The starting design was an antibody Fv, modelled against a bacterial DUF4258 domain-containing protein.

Target: MKCSQYFLSTRQRPDRQAIALEWIEEVVDHPEHRLHQSDGRLRLWARVPQAEGRWLRVVLLEDGETVHNAFFDRSFRP

Starting design: VH: EVQLVESGGGLVQPGGSLRLSCAASGFDIDDYDMHWVRQAPGKGLEWLGEIDPFAGKTDYADSVKGRFTISADTSKNTAYLQMNSLRAEDTAVYYCARGMYTDEGETIAYWGQGTLVTVSS VL: DIQMTQSPSSLSASVGDRVTITCRASQDIFKNLAWYQQKPGKAPKLLIYSADTLQSGVPSRFSGSGSGTDFTLTISSLQPEDFATYYCQQNFHLRATFGQGTKVEIK

The two are predicted to dock like this:
């Protein structure tokens, strides 16, 4: 899984450490929802069963494969 | 419409305690991080802390850690700031604020009108 | 924690002027920077987030730029309602910090 320097730098935050890398990979491989941004980035969402079914947002850079960010998106409504 | 209304400010003596409330409407506080920010007279903005009301997790600025406690009651859609061991330098307008999710994470986006706390003998 | 330093602390300008305010972070914060406007007696208002993205309802004369440690807020043609104090804020760390503010006054 390719990761941006931003993702690696923020990975140690307490709110990011709780998010397993395999959950991020699952969202990237099997997104339930997606949105292509005007700046070329992709937003991907899927529920994480291991985290009580919470929605995880994964942001990919314009190459469509580099993970820029991942966090639980409590305001997402599909 | 997102609205945040702070209350509970007033005059208090040094060493005293005060609880501020932030009543939210137009959204469920369970869905957002809630923040407290203060501004001393003639000074800039100082972030005090935040709560994730869903997880019940908090974080605080070093200047208030151990003296201030942030809590939330999701059934009342209200966040609270409990201030103990108040000092003269705690005199400020206190704002509550709601986050907004962006691709870089969370940004403070919506603010209440503020409530004044004066700590004076 | 991450220190945010704004420059200048204050400036005087006339309606129609181009105004530039800078903000410097003590370490790399990528694009995790927001700009706020505050008028006397009022709460802050979000103008710019993610360094360069304009908040909904904010006039297009406001723009932001920068990444890493150096950031700029620009007002392309100053209007009477723009005389206010402006704050930058980093949200790279959970413990957010604000710059000290820049007061924009009538010349």
């Amino acid at each position: 899984m390719k990761c941006s320097q931003y993702f690696l730098s923020t990975r140690q935050r307490p709110d990011r450490q709780a998010i397993a890398l395999e959950w991020i990979e699952e969202v990237v491989d099997h997104p339930e929802h997606r949105l292509h941004q005007s700046d070329g980035r992709l937003r991907l969402w899927a529920r994480v069963p291991q985290a009580e079914g919470r929605w995880l947002r994964v942001v990919l850079l314009e190459d469509g494969e580099t993970v820029h960010n991942a966090f639980f998106d409590r305001s997402f409504r599909p | 419409e997102v609205q945040l209304v702070e209350s509970g400010g007033g005059l208090v003596q040094p060493g005293g305690s005060l609880r501020l409330s932030c009543a939210a409407s137009g959204f469920d506080i369970d869905d957002y991080d809630m923040h407290w920010v203060r501004q001393a007279p003639g000074k800039g903005l100082e972030w005090l802390g935040e709560i994730d009301p869903f997880a019940g997790k908090t974080d605080y600025a070093d200047s208030v850690k151990g003296r201030f406690t942030i809590s939330a009651d999701t059934s009342k859609n209200t966040a609270y700031l409990q201030m103990n061991s108040l000092r003269a330098e705690d005199t400020a307008v206190y704002y509550c604020a709601r986050g907004m999710y962006t691709d870089e994470g969370e940004t403070i986006a919506y603010w209440g009108q503020g409530t004044l706390v004066t700590v004076s003998s | 924690d991450i220190q945010m330093t704004q420059s200048p602390s204050s400036l005087s300008a006339s309606v129609g002027d181009r105004v530039t305010i800078t903000c410097r972070a003590s370490q790399d914060i990528f694009k995790n920077l927001a700009w706020y406007q505050q008028k006397p007696g009022k709460a802050p208002k979000l103008l710019i987030y993610s360094a360069d993205t304009l908040q909904s309802g904010v006039p297009s004369r406001f723009s932001g730029s920068g990444s890493g440690t150096d950031f700029t807020l620009t007002i392309s043609s100053l209007q009477p309602e723009d005389f206010a104090t402006y704050y930058c804020q980093q949200n790279f760390h959970l413990r957010a910090t604000f710059g000290q503010g820049t007061k924009v006054e009538i010349k």

Every structure was computed rather than measured, as was every judgment of whether binding rose, fell or held. Numbering is sequential along each chain; binder residues are marked heavy or light.

The heavy chain faced an arginine-rich surface. Heavy Asp31, Asp33, Tyr32, Asp52 and Tyr101 gathered around the target loop carrying Arg74, Ser75 and Arg77. From CDR-H3, heavy Asp103 and Glu104 reached arginines on the target's strands. Light Phe30, Asn32 and Phe92 covered a target helix around Tyr6.

## Candidate 1: heavy 55 and 102

Heavy p.Ala55Glu + p.Thr102Ile yielded a tighter predicted binder. Heavy Ala55, in CDR-H2, had made no lasting contact, whereas glutamate formed a salt bridge with target Arg54. Heavy Ile102, like the threonine, only grazed target Arg57 and Phe71. The new charge pair was a plausible contributor, though the substitutions came together. Both entered the baseline.

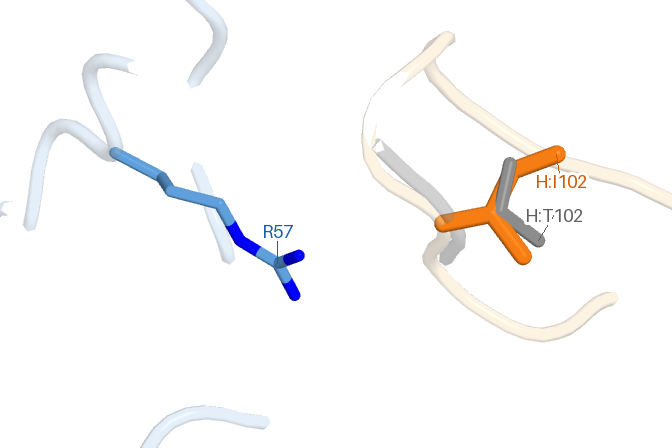
Heavy p.Thr102Ile beside target Arg57, with the old side chain gray, the new one orange and target residues blue. Here and below, any dashes link polar atoms that lie close in one sampled model; the text counts only contacts that most of the models share.

## Candidate 2: light 32

With light p.Asn32Asp, binding was predicted to be better. In CDR-L1, both residues lay against target Tyr6 and hydrogen-bonded to it, while light Phe92 regained a contact with target Ser9. A carboxylate may accept a tyrosine's hydrogen bond more strongly than an amide does. The substitution was carried forward.

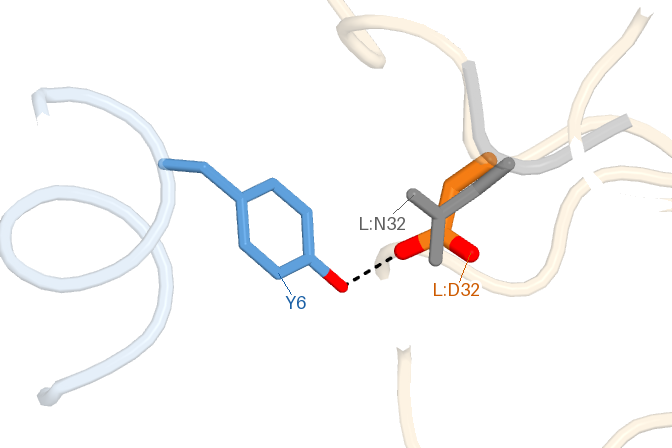
Light p.Asn32Asp beside target Tyr6.

## Candidate 3: heavy 54

Applied to the baseline, heavy p.Phe54Tyr was computed to be about binding-neutral. Either ring rested against target Arg54 and Arg74, and the added hydroxyl found no new partner. The baseline kept phenylalanine.

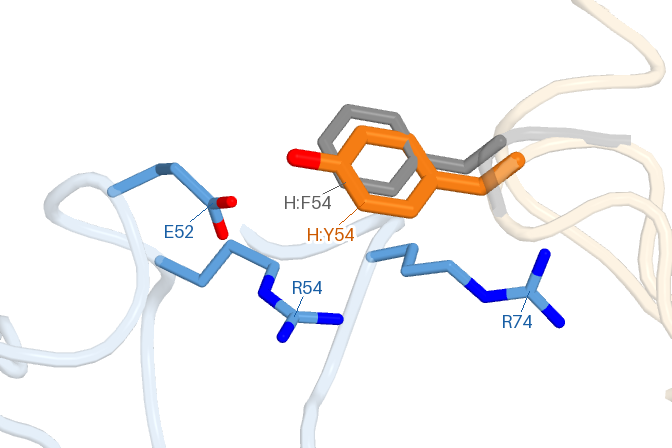
Heavy p.Phe54Tyr with target Glu52, Arg54 and Arg74.

## Candidate 4: heavy 30 and 106, light 96

With heavy p.Asp30Arg + p.Glu106Gln + light p.Ala96Trp, the baseline was outperformed in predicted binding. Heavy 30 kept its backbone hydrogen bond to target Arg74, heavy 106 still brushed that arginine, and light 96 made no sustained contact before or after. Light Phe92 and Leu94 even lost some packing. The contacts did not explain the gain, but all three substitutions joined the baseline.

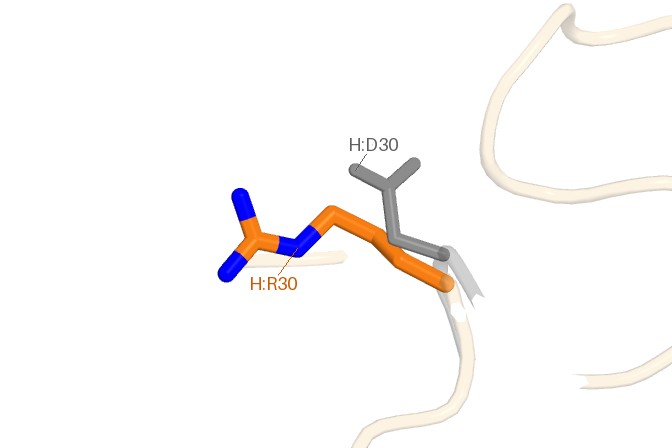
Heavy p.Asp30Arg, with no target residue near enough to draw.

## Candidate 5: heavy 54 and 106, light 91

Heavy p.Phe54Trp + p.Gln106Ile + light p.Asn91Asp yielded a far looser predicted binder. Tryptophan kept target Arg54 but lost Arg74, and isoleucine gave up glutamine's faint contact with Arg74. Light 91 remained at the edge of target Arg13. Backbone hydrogen bonds from heavy Arg30 and Tyr32 to Arg74 also vanished, suggesting a disturbed fit around that loop. The baseline stood.

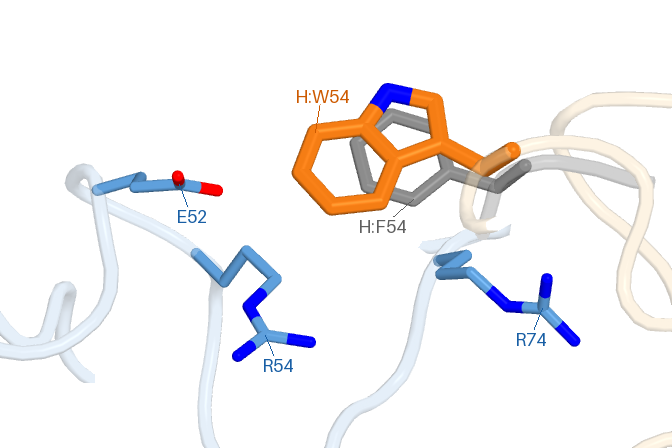
Heavy p.Phe54Trp with target Glu52, Arg54 and Arg74.

## Candidate 6: heavy 30, 101 and 104

With heavy p.Arg30Gly + p.Tyr101Lys + p.Glu104Leu, binding was expected to be far poorer, and the complex could not be modelled reliably. Heavy Arg30 had bonded through the backbone to target Arg74, and heavy Tyr101 had lain against target Phe71, Asp73 and Ser75. Heavy Glu104 had paired with target Arg41 and hydrogen-bonded to His68. Removing a ring and an acid while adding positive charge probably suited this basic surface badly. Nothing was kept.

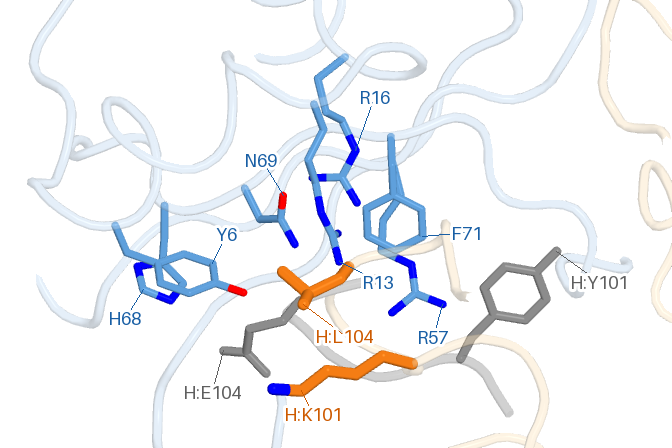
Heavy p.Glu104Leu + p.Tyr101Lys amid target residues including Tyr6, Arg16, His68 and Phe71.

## Candidate 7: heavy 31, 32 and 55

Heavy p.Asp31Trp + p.Tyr32His + p.Glu55Ser strongly disfavored predicted binding. Tryptophan lay against target Arg77 but could not replace aspartate's salt bridge. Histidine retained the backbone bond to target Arg74 but left Ser75, and serine lost the bridge to target Arg54. The missing charge pairs offered a likely explanation, although no substitution was isolated. The baseline was unchanged.

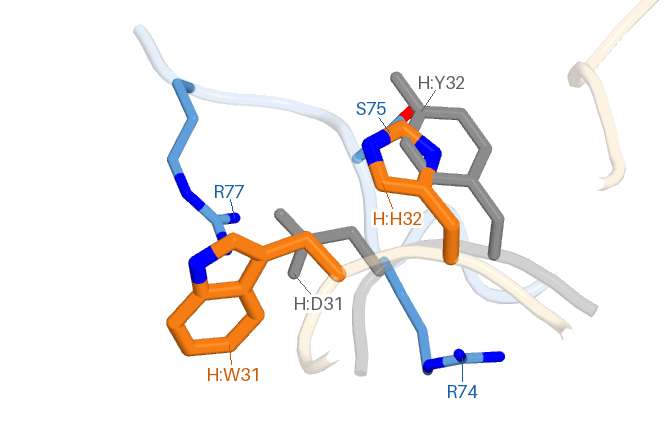
Heavy p.Asp31Trp + p.Tyr32His with target Arg74, Ser75 and Arg77.

## Candidate 8: heavy 106

Set against heavy p.Gln106Phe, the baseline was by far the better predicted binder, and was retained. Glutamine had only skimmed target Arg74, yet with phenylalanine that contact went, along with heavy Asp31's contact with target Ser75 and heavy Tyr32's backbone bond to Arg74. The isoleucine-bearing candidate had shown the same losses, suggesting that a hydrophobic residue here unsettled its neighbours.

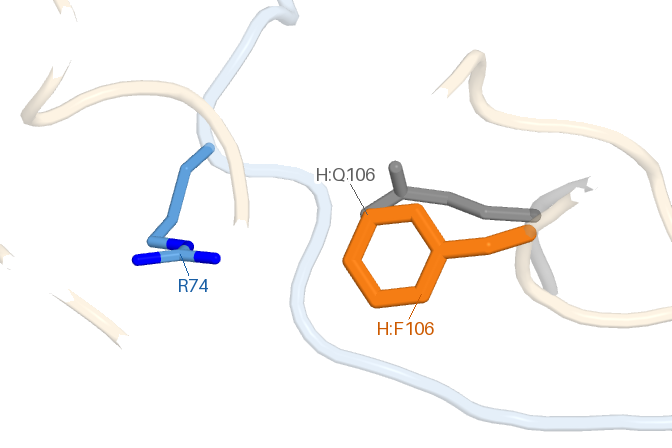
Heavy p.Gln106Phe near target Arg74.

## Candidate 9: heavy 102, light 30

Heavy p.Ile102Thr + light p.Phe30Tyr yielded a looser predicted binder. The restored threonine stayed marginal to target Arg57 and Phe71. Light Tyr30 still covered target Tyr6 and Ser9 but no longer reached Gln5. Poorer packing on the helix, the more polar residue at heavy 102, or both could have been responsible. Neither substitution was adopted.

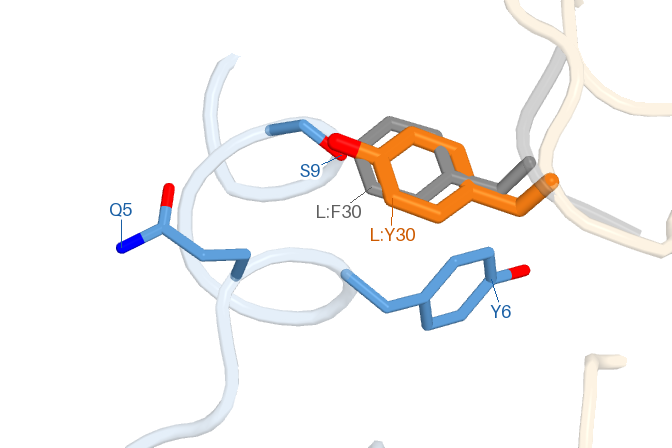
Light p.Phe30Tyr with target Gln5, Tyr6 and Ser9.

## Candidate 10: heavy 54 and 101, light 94

With heavy p.Phe54Ser + p.Tyr101Arg + light p.Leu94Ile, binding was predicted to be much poorer, and no dependable arrangement emerged. The replaced residues had contacted target Arg54 and Arg74, the stretch from Phe71 to Ser75, and Pro14, respectively. Again a positive charge had replaced heavy Tyr101 near target arginines, making repulsion a reasonable but unproven suspect. The baseline remained.

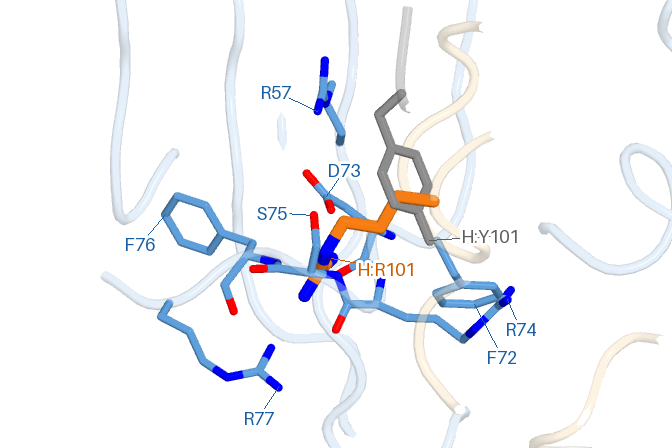
Heavy p.Tyr101Arg, laid onto the baseline's pose, with target Arg57 and Phe72 through Arg77.

## Candidate 11: heavy 102, light 94

Heavy p.Ile102Tyr + light p.Leu94Tyr disfavored predicted binding. The ring at heavy 102 gained nothing with target Arg57 or Phe71, while the one at light 94 loosened leucine's contact with target Pro14. Heavy Asp103 switched from target Arg41 to Arg43 and Arg57. The extra bulk apparently bought no better fit, and both substitutions were dropped.

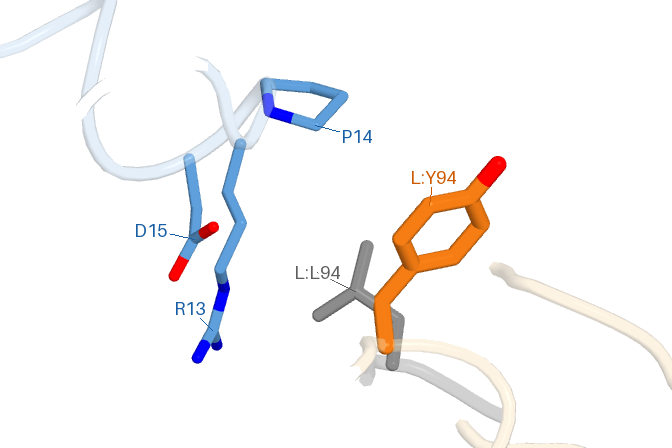
Light p.Leu94Tyr with target Arg13, Pro14 and Asp15.

## Candidate 12: heavy 32

Compared with heavy p.Tyr32Gly, the baseline was expected to bind far better, and it stayed. Glycine lost tyrosine's packing against target Ser75 and its backbone bond to Arg74, and heavy Asp31 also left Ser75. The ring probably both filled space and steadied CDR-H1. Heavy Asp103 gained salt bridges to target Arg43 and Arg57, as in several other weaker candidates, so added contacts alone were a poor guide.

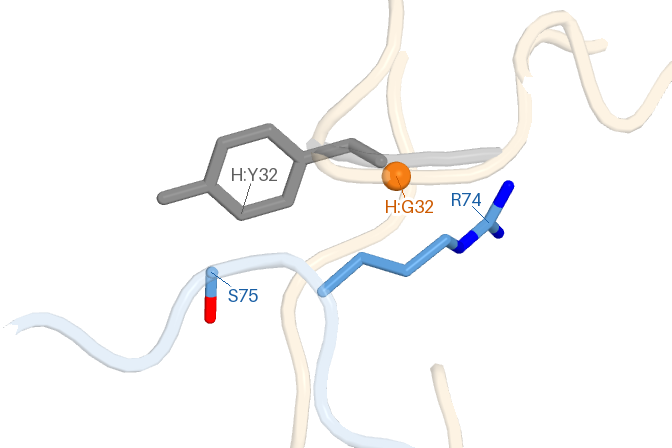
Heavy p.Tyr32Gly with target Arg74 and Ser75.

## Candidate 13: heavy 53 and 54

Heavy p.Pro53Ala + p.Phe54Tyr yielded a binder predicted to be roughly equivalent to the baseline, which was kept. Alanine, like proline, sat at the fringe of target Arg74, and tyrosine preserved the ring contacts with target Arg54 and Arg74. Heavy Tyr32's backbone bond to Arg74 disappeared without evident cost, so losing that bond alone seemed insufficient to explain the earlier declines.

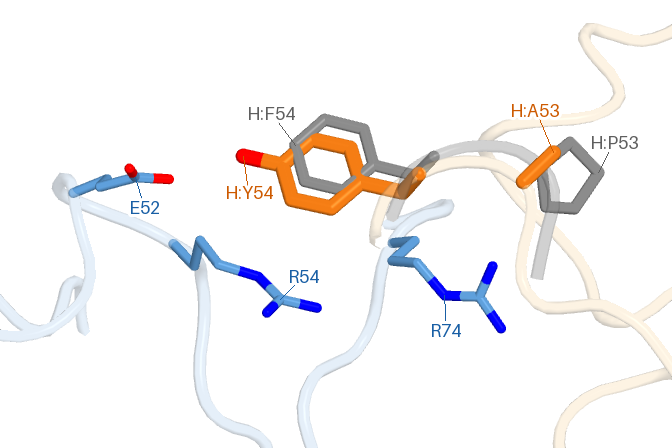
Heavy p.Phe54Tyr + p.Pro53Ala with target Glu52, Arg54 and Arg74.

## Candidate 14: heavy 54

With heavy p.Phe54Val, predicted binding was comparable. Valine withdrew from target Arg54 and scarcely reached Arg74. The aromatic ring therefore appeared dispensable, despite its visible contacts with both arginines. The baseline did not change.

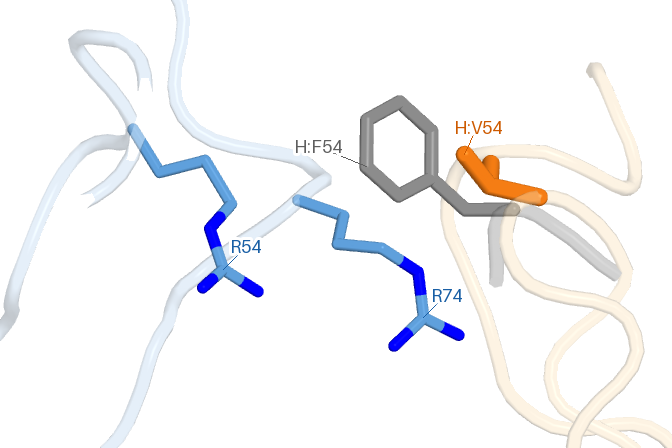
Heavy p.Phe54Val with target Arg54 and Arg74.

## Candidate 15: heavy 55, 102 and 105

Heavy p.Glu55Tyr + p.Ile102Glu + p.Gly105Val sharply disfavored predicted binding. Tyrosine exchanged the salt bridge to target Arg54 for a hydrogen bond, and packing against it and target Glu52. Glutamate at heavy 102 found no stable partner. Valine traded glycine's slight contacts with target Arg16, Asn69 and Phe71 for a graze of Tyr6, perhaps reshaping CDR-H3. Heavy Asp31 also lost its packing against target Arg74 and Ser75. None of these substitutions was retained.

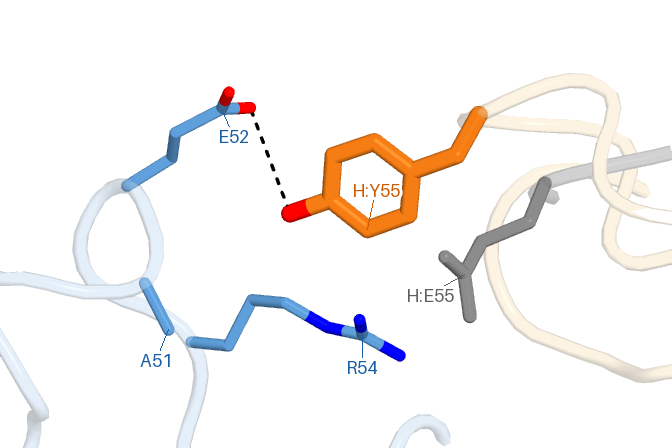
Heavy p.Glu55Tyr with target Ala51, Glu52 and Arg54.

The best design overall was candidate 4, carrying heavy p.Asp30Arg + p.Ala55Glu + p.Thr102Ile + p.Glu106Gln and light p.Asn32Asp + p.Ala96Trp. Its interface was modelled with confidence, and it was predicted to bind far better than the start.

Final design: VH: EVQLVESGGGLVQPGGSLRLSCAASGFDIRDYDMHWVRQAPGKGLEWLGEIDPFEGKTDYADSVKGRFTISADTSKNTAYLQMNSLRAEDTAVYYCARGMYIDEGQTIAYWGQGTLVTVSS VL: DIQMTQSPSSLSASVGDRVTITCRASQDIFKDLAWYQQKPGKAPKLLIYSADTLQSGVPSRFSGSGSGTDFTLTISSLQPEDFATYYCQQNFHLRWTFGQGTKVEIK

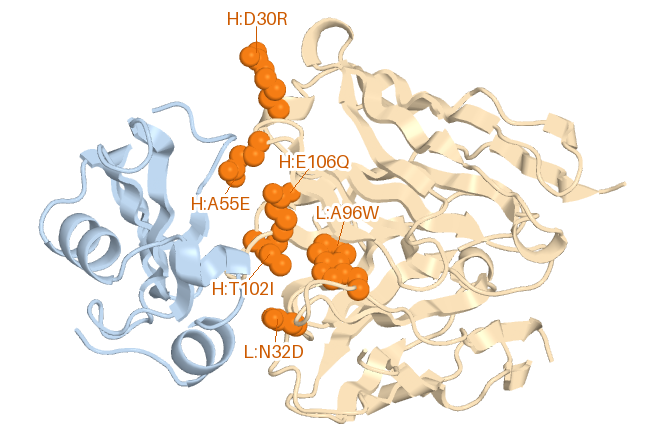
The whole final complex, with the target pale blue, the binder pale orange and side chains differing from the start as orange spheres.

Taken together, the predictions favored acids placed directly opposite the target's arginines: heavy Asp31 at Arg77, Asp33 and Asp52 at Arg74, Glu55 at Arg54, and Asp103 and Glu104 at Arg41. They favored tyrosines at heavy 32 and 101 against the Arg74 loop. Around target Tyr6, they favored aspartate at light 32, with light Phe30 and Phe92 providing the packing. Heavy 54 tolerated phenylalanine, tyrosine or valine, while heavy 102 fared best in designs with isoleucine.

The clearest things to avoid were glycine at heavy 32 and phenylalanine in place of polar heavy Gln106. Less certainly, since these came only in combinations, the predictions argued against positive charge at heavy 101, removing the acids at heavy 31, 55 or 104, and tyrosine at light 30 or 94.